Q: The target is a bacterial DUF5615 domain-containing protein.

Target sequence: MKILVDVNLTPRWVGFLGEHGLVAVHWSSLGALNAKDEELLEAAIRGEYVLLTHDQDMGTLLALKQTTQPSVVLLRTSDLRPEVVGPKLVSILNDLREDLQAGALVVVEDERIRLRRLPI

Starting nanobody sequence: EVQLVESGGRLVRTGGSLRLSCAASGSPVSNLSFGWFRQAPGKEREVVALIYKYDGYTWHADFVKGRFTISRDNAKNTVYLQMNSLKPEDTAVYYCAAYDTSSLELYWGQGTQVTVSS

The two are predicted to dock like this:
């Protein structure tokens, strides 16, 4: 699976994920920094990315548009630094690979993981 | 449990205006994000407009841009779709949906019929 890292997350995620065997790209290398959420979702569909984001509005857009793609991983942890939440995220991405390939919203919180198959 | 009830759908002439209402119960509308959808006979349901919970940011589909406006009234716990310059192709059942980010649940109304005559 390929990971698209949202503009509001540090580009250091690309290097961190790469060190753990996950191909990733940051949105800044593909498009404008002020792009609308819909544009990011469309790009994730076209490139067959799983979208990694901190933006609650991305999950809302996914739900209300009733799409079956892309899969979105929404980080809602208290710390967003790769060195802090990264090992947990890598474990989640590997454990949920089949769900993420089929289309899912995954919400990662400090003490729990929530999953909804798409469409929500 | 959130419940949504649409109202206001009726027969109107081309060029007319209509306001749809989506009355919510079980949660303040300020805690939810909303969408208006429509489904014409034989077609797939399509999103018309969205309003986001926190900042009230709105999005409108290109096919209704400049003609329809989604809005929210927190005091009445109601979301609206103001429909202007109506065309026959706007004829559809219109649905309201609400999304709760804390439960990850999507709630649907039963729909209201809008018919635009020539």
């Amino acid at each position: 699976m390929k990971i698209l890292v949202d503009v509001n997350l540090t580009p250091r995620w690309v290097g961190f994920l790469g060190e753990h065997g996950l191909v990733a790209v940051h949105w800044s290398s593909l498009g404008a920094l002020n792009a609308k959420d819909e544009e990011l979702l469309e790009a994730a569909i076209r490139g067959e990315y799983v979208l990694l984001t901190h933006d609650q509005d991305m999950g809302t857009l996914l739900a209300l548009k009733q799409t079956t793609q892309p899969s979105v991983v929404l980080l809602r942890t208290s710390d967003l630094r790769p060195e802090v939440v990264g090992p947990k995220l890598v474990s989640i991405l590997n454990d949920l690979r089949e769900d993420l390939q089929a289309g899912a919203l995954v919400v990662v919180e400090d003490e729990r993981i929530r999953l909804r198959r798409l469409p929500i | 449990e959130v419940q949504l009830v649409e109202s206001g759908g009726r027969l109107v002439r081309t060029g007319g205006s209509l306001r749809l209402s989506c009355a919510a119960s079980g949660s303040p509308v300020s805690n939810l994000s909303f969408g208006w959808f429509r489904q014409a006979p034989g077609k797939e349901r399509e999103v018309v407009a969205l309003i986001y919970k926190y900042d009230g940011y709105t999005w409108h589909a290109d096919f209704v841009k400049g003609r329809f406006t989604i809005s929210r009234d927190n005091a009445k716990n109601t979301v609206y779709l103001q429909m202007n310059s109506l065309k026959p192709e706007d004829t559809a059942v219109y649905y309201c949906a609400a999304y709760d980010t804390s439960s990850l649940e999507l709630y649907w109304g039963q729909g209201t019929q809008v018919t635009v005559s020539s």

All structures and binding effects here are computed, not measured.

Numbering sequentially along each chain, what does T101S in the binder's CDR3 do?

A: T101 rests against Q56 in a target helix. With serine, predicted binding is essentially unchanged, so the starting design stays. Serine only grazes Q56, while binder L50 gains contact with target K65. The threonine methyl group seems to matter little.

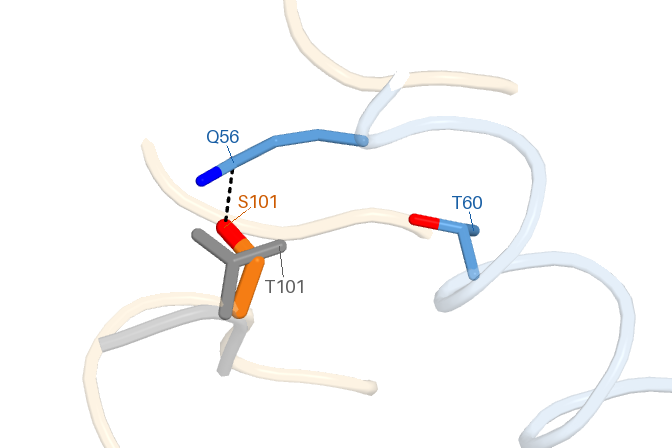
T101S beside target Q56 and T60, with the old side chain in gray, the new one in orange and target residues in blue. The close-ups each come from a single predicted structure, whose polar contacts are dashed; the discussion ignores those that don't recur across predictions.

Q: What about Y99E, also in CDR3?

A: Y99 lies against the target's helical T60, A63 and L64 and its loop residue I120. Glutamate is predicted to weaken binding greatly, and no reliable bound arrangement emerges. A charge probably suits this largely nonpolar patch poorly.

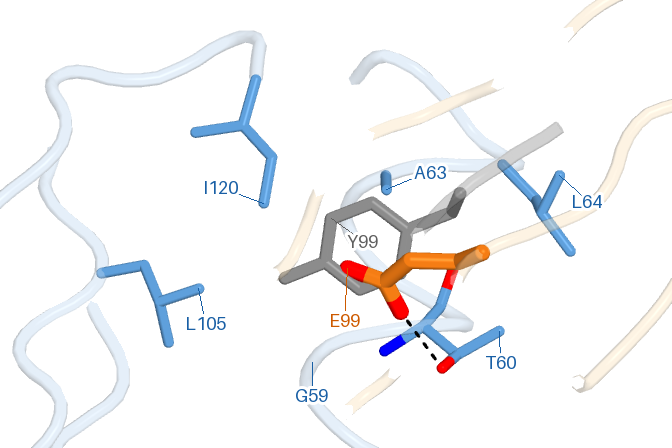
Y99E with target T60, A63, L64 and I120.

Q: And a small, uncharged residue there, Y99S?

A: This takes the ring off the same patch, and the modelled interaction gets much weaker. The binder cannot be placed with confidence; serine is probably too small to cover that surface.

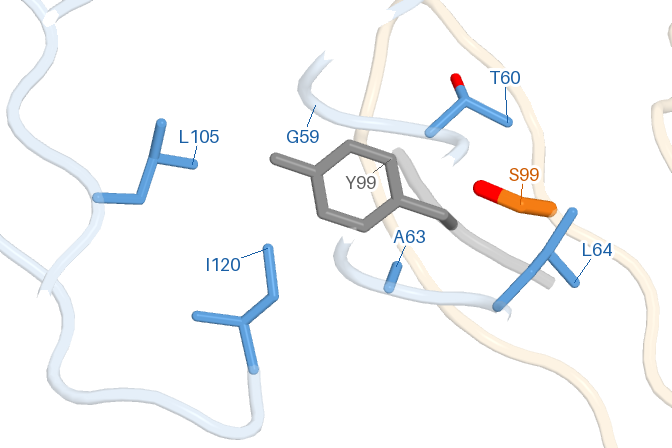
Y99S with target T60, A63, L64 and I120.

Q: How does L106W in CDR3 fare?

A: L106 touches target I120. Tryptophan is predicted to impair binding severely. The resulting contacts are uncertain, but the bulky ring may not fit where leucine does.

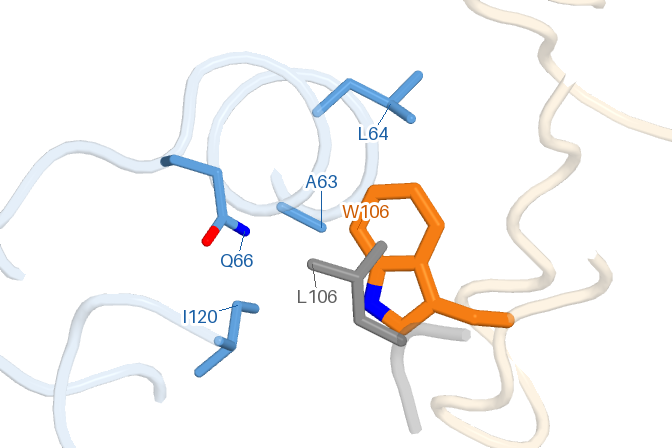
L106W with target A63, L64, Q66 and I120.

Q: What does F34R do in CDR1?

A: F34 only brushes target L64. Predicted binding is sharply reduced, with no dependable placement of the binder. That faint contact doesn't explain the loss. This position usually points into a nanobody's core, so arginine may disturb the fold.

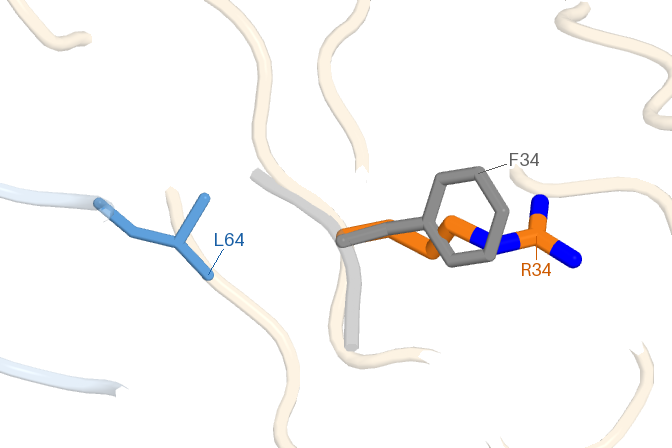
F34R near target L64.

Q: And next door, S33Q?

A: S33 makes glancing contact with target T60 and L64. The modelled interaction becomes far weaker, and its geometry is uncertain. There may be too little room beside the helix for glutamine.

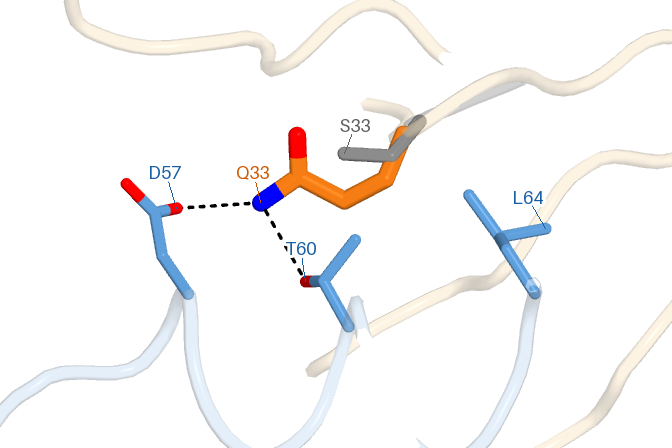
S33Q with target D57, T60 and L64.

Q: Back in CDR3, what happens with S102D?

A: S102 makes a backbone hydrogen bond with target R114. Aspartate is predicted to strengthen binding, making this variant the best design so far. That bond persists, and binder T101 gains a backbone hydrogen bond with target R76. Negative charge plausibly suits these arginines, although no salt bridge from D102 appears.

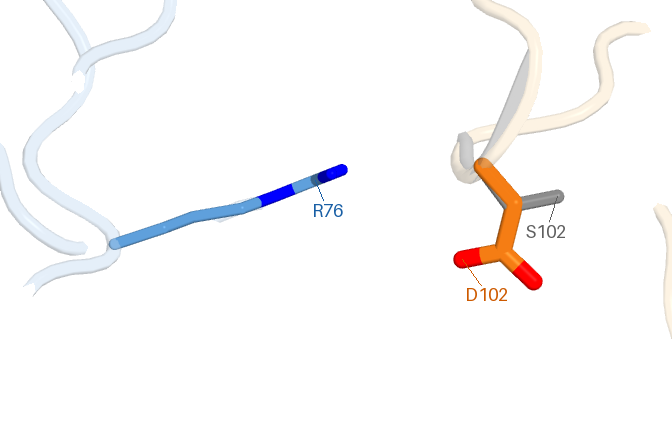
S102D near target R76.

Q: With D102 in place, what does Y52L in CDR2 do?

A: Y52 sits against target D57 and T60. Predicted binding is improved, and the change is carried forward. Leucine keeps both contacts and adds target L61, while binder Y57 gains a hydrogen bond to target E38. The smaller, nonpolar side chain may settle more closely against the helix.

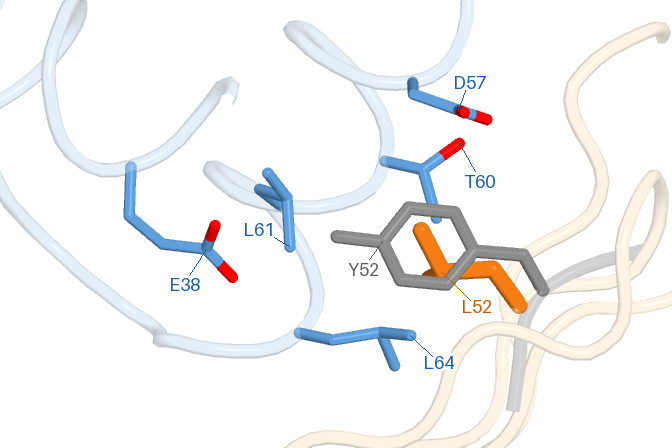
Y52L with target E38, D57, T60 and L61.

Q: On top of S102D+Y52L, how does Y99N compare?

A: Here Y99 covers target T60, A63 and L64. Asparagine is predicted to weaken binding drastically and yields no trustworthy complex. A short polar amide presumably cannot replace the ring's broad surface.

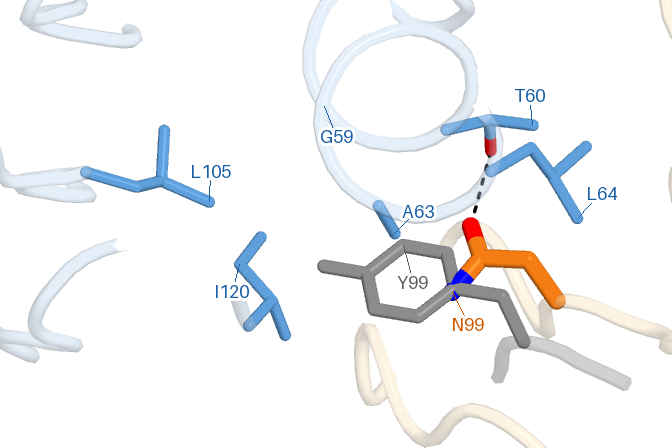
Y99N with target T60, A63, L64 and I120.

Q: What about Y99F?

A: This removes only the hydroxyl from the ring lying on those helix residues. Predicted binding is reduced, though less than with asparagine. Phenylalanine retains the contacts and adds target I120, so they don't explain the decline. The hydroxyl seems useful despite having no evident hydrogen-bond partner on the target.

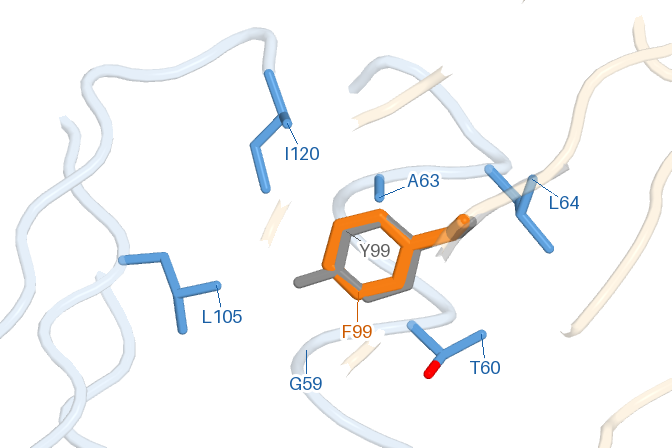
Y99F with target T60, A63, L64 and I120.

Q: And Y99I?

A: A branched, nonpolar side chain replaces the ring on the same helix. The modelled interaction gets much weaker, leaving the binder's position unclear. Hydrophobicity alone appears insufficient; the flat aromatic shape probably matters.

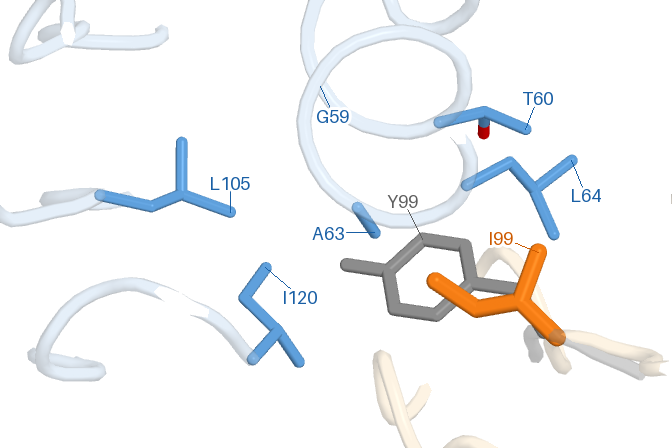
Y99I with target T60, A63, L64 and I120.

Q: Further along CDR3, what does L104S do?

A: L104 nestles against target strand residues V107, R114 and R116, with a backbone hydrogen bond to R116. Serine is predicted to impair binding. It keeps that bond and hydrogen-bonds to R114, but loses the packing. Binder S103 gains a backbone bond to R116, and binder T101 trades its bond to target R76 for packing against target Q56. The new contacts apparently cannot make up for leucine's nonpolar fit.

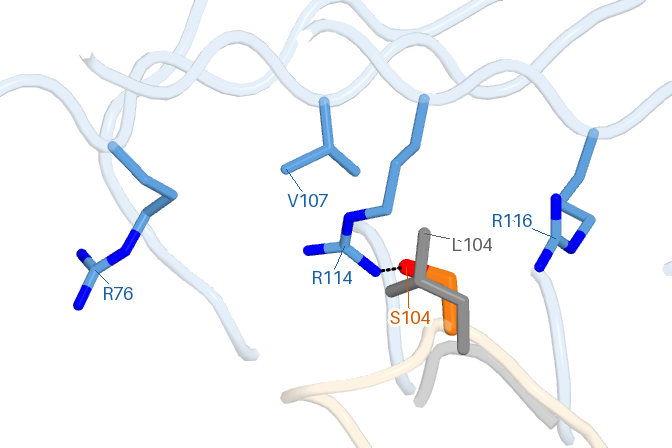
L104S with target R76, V107, R114 and R116.

Q: How does G35M in CDR1 fare?

A: G35 scarcely reaches target L64. With methionine, predicted binding is greatly reduced. The new side chain meets target A63 and L64, and binder S33 and V47 gain contacts with target T60 and L64, respectively. However, binder L50 loses target L64 and K65, and binder Y57 loses its bond to target E38. The added bulk may push CDR2 out of position.

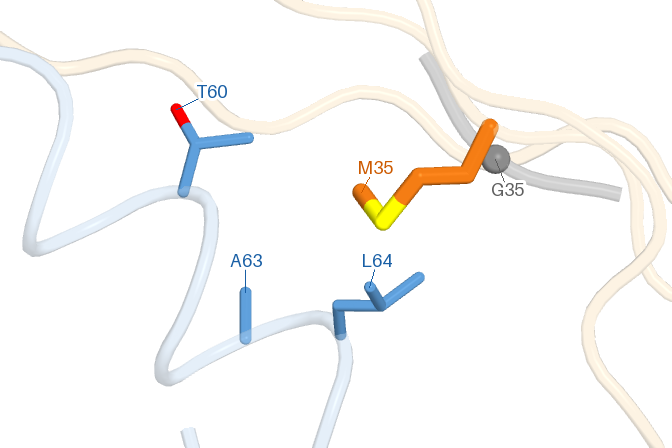
G35M with target T60, A63 and L64.

Q: What about L104F?

A: The leucine, again, lies against target V107, R114 and R116. The modelled interaction gets weaker with phenylalanine. The ring touches V107 and R114, and the backbone bond to R116 survives, but packing against R116 is lost. Binder S103 gains a backbone bond to R116, while binder T101 loses its own to target R76. Since serine also costs that bond, leucine's shape may help position the loop.

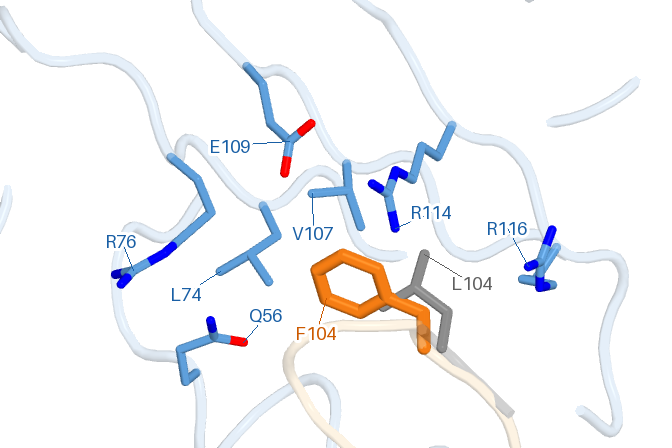
L104F with target R76, V107, R114 and R116.

Q: What does T101D do?

A: In the best design so far, T101 hydrogen-bonds to target Q56 and has a backbone bond to target R76. Aspartate is predicted to improve binding, and the change is kept. Only the R76 bond remains, so the contacts alone don't explain the gain. Attraction to the nearby arginines is plausible, and would fit neutral serine making little difference earlier.

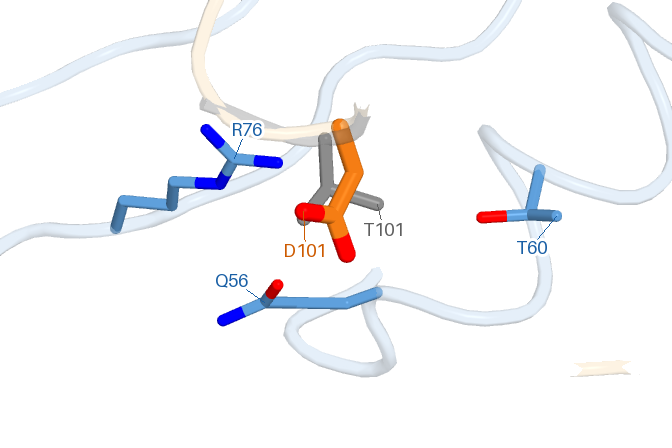
T101D with target Q56, T60 and R76.

Q: With D101 included, what about G56D in CDR2?

A: Binder G56 has no lasting contact with the target. Predicted binding stays about the same, so glycine remains. Aspartate finds no steady partner either, suggesting that added negative charge helps only in suitable places.

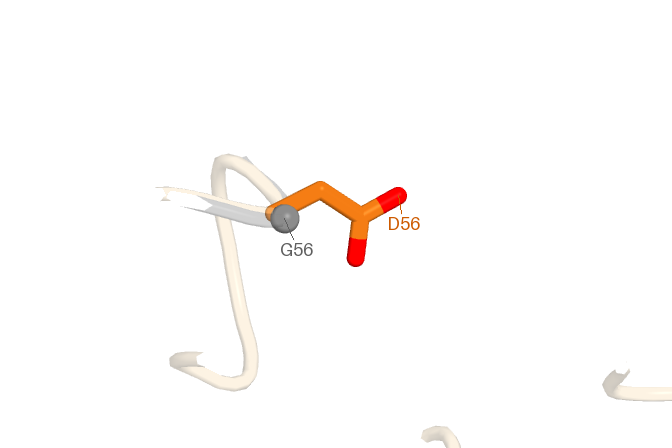
G56D, with no target residue close enough to be drawn.

Q: And W59Y, in the same loop?

A: W59 leans on target K65. The modelled interaction is about as strong with tyrosine, and tryptophan stays. Tyrosine only skims target E38 and K65, so close packing here seems dispensable.

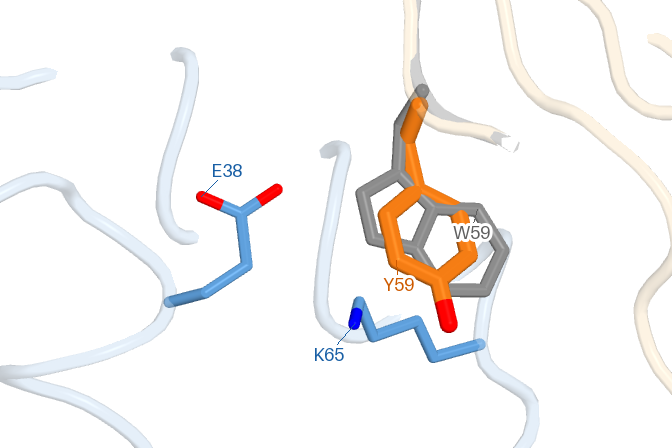
W59Y with target E38 and K65.

Q: Which variant ranks highest overall?

A: Y52L+T101D+S102D, whose predicted binding is greatly improved over the start and whose interface is modelled with confidence.

Its sequence: EVQLVESGGRLVRTGGSLRLSCAASGSPVSNLSFGWFRQAPGKEREVVALILKYDGYTWHADFVKGRFTISRDNAKNTVYLQMNSLKPEDTAVYYCAAYDDDSLELYWGQGTQVTVSS

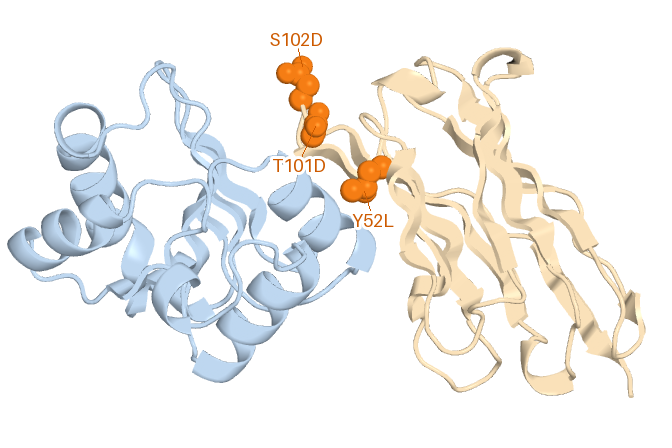
The whole final complex, with the target pale blue, the binder pale orange and the side chains of Y52L+T101D+S102D as orange spheres.

Q: What does this target want from a binder?

A: The predictions favor nonpolar and aromatic cover for the target helix around T60 to K65. Binder Y99 is central, with tyrosine preferred over every replacement tried, and leucine is favored over tyrosine at binder position 52. Binder F37 and L50 also meet this helix, and W108 meets the adjoining target Q66, though none of these is varied. Binder position 59 accepts tryptophan or tyrosine.

In CDR3, they favor leucine at 104 against the target's strands and at 106 against target I120. Aspartates at binder 101 and 102 suit the surroundings of target R76 and R114, where they make backbone hydrogen bonds, while binder E105 forms a salt bridge with target R116.

On the binder, the predictions argue against extra bulk at 33, 35 and 106, arginine at 34, losing the ring at 99, and either a small polar residue or a larger aromatic one at 104.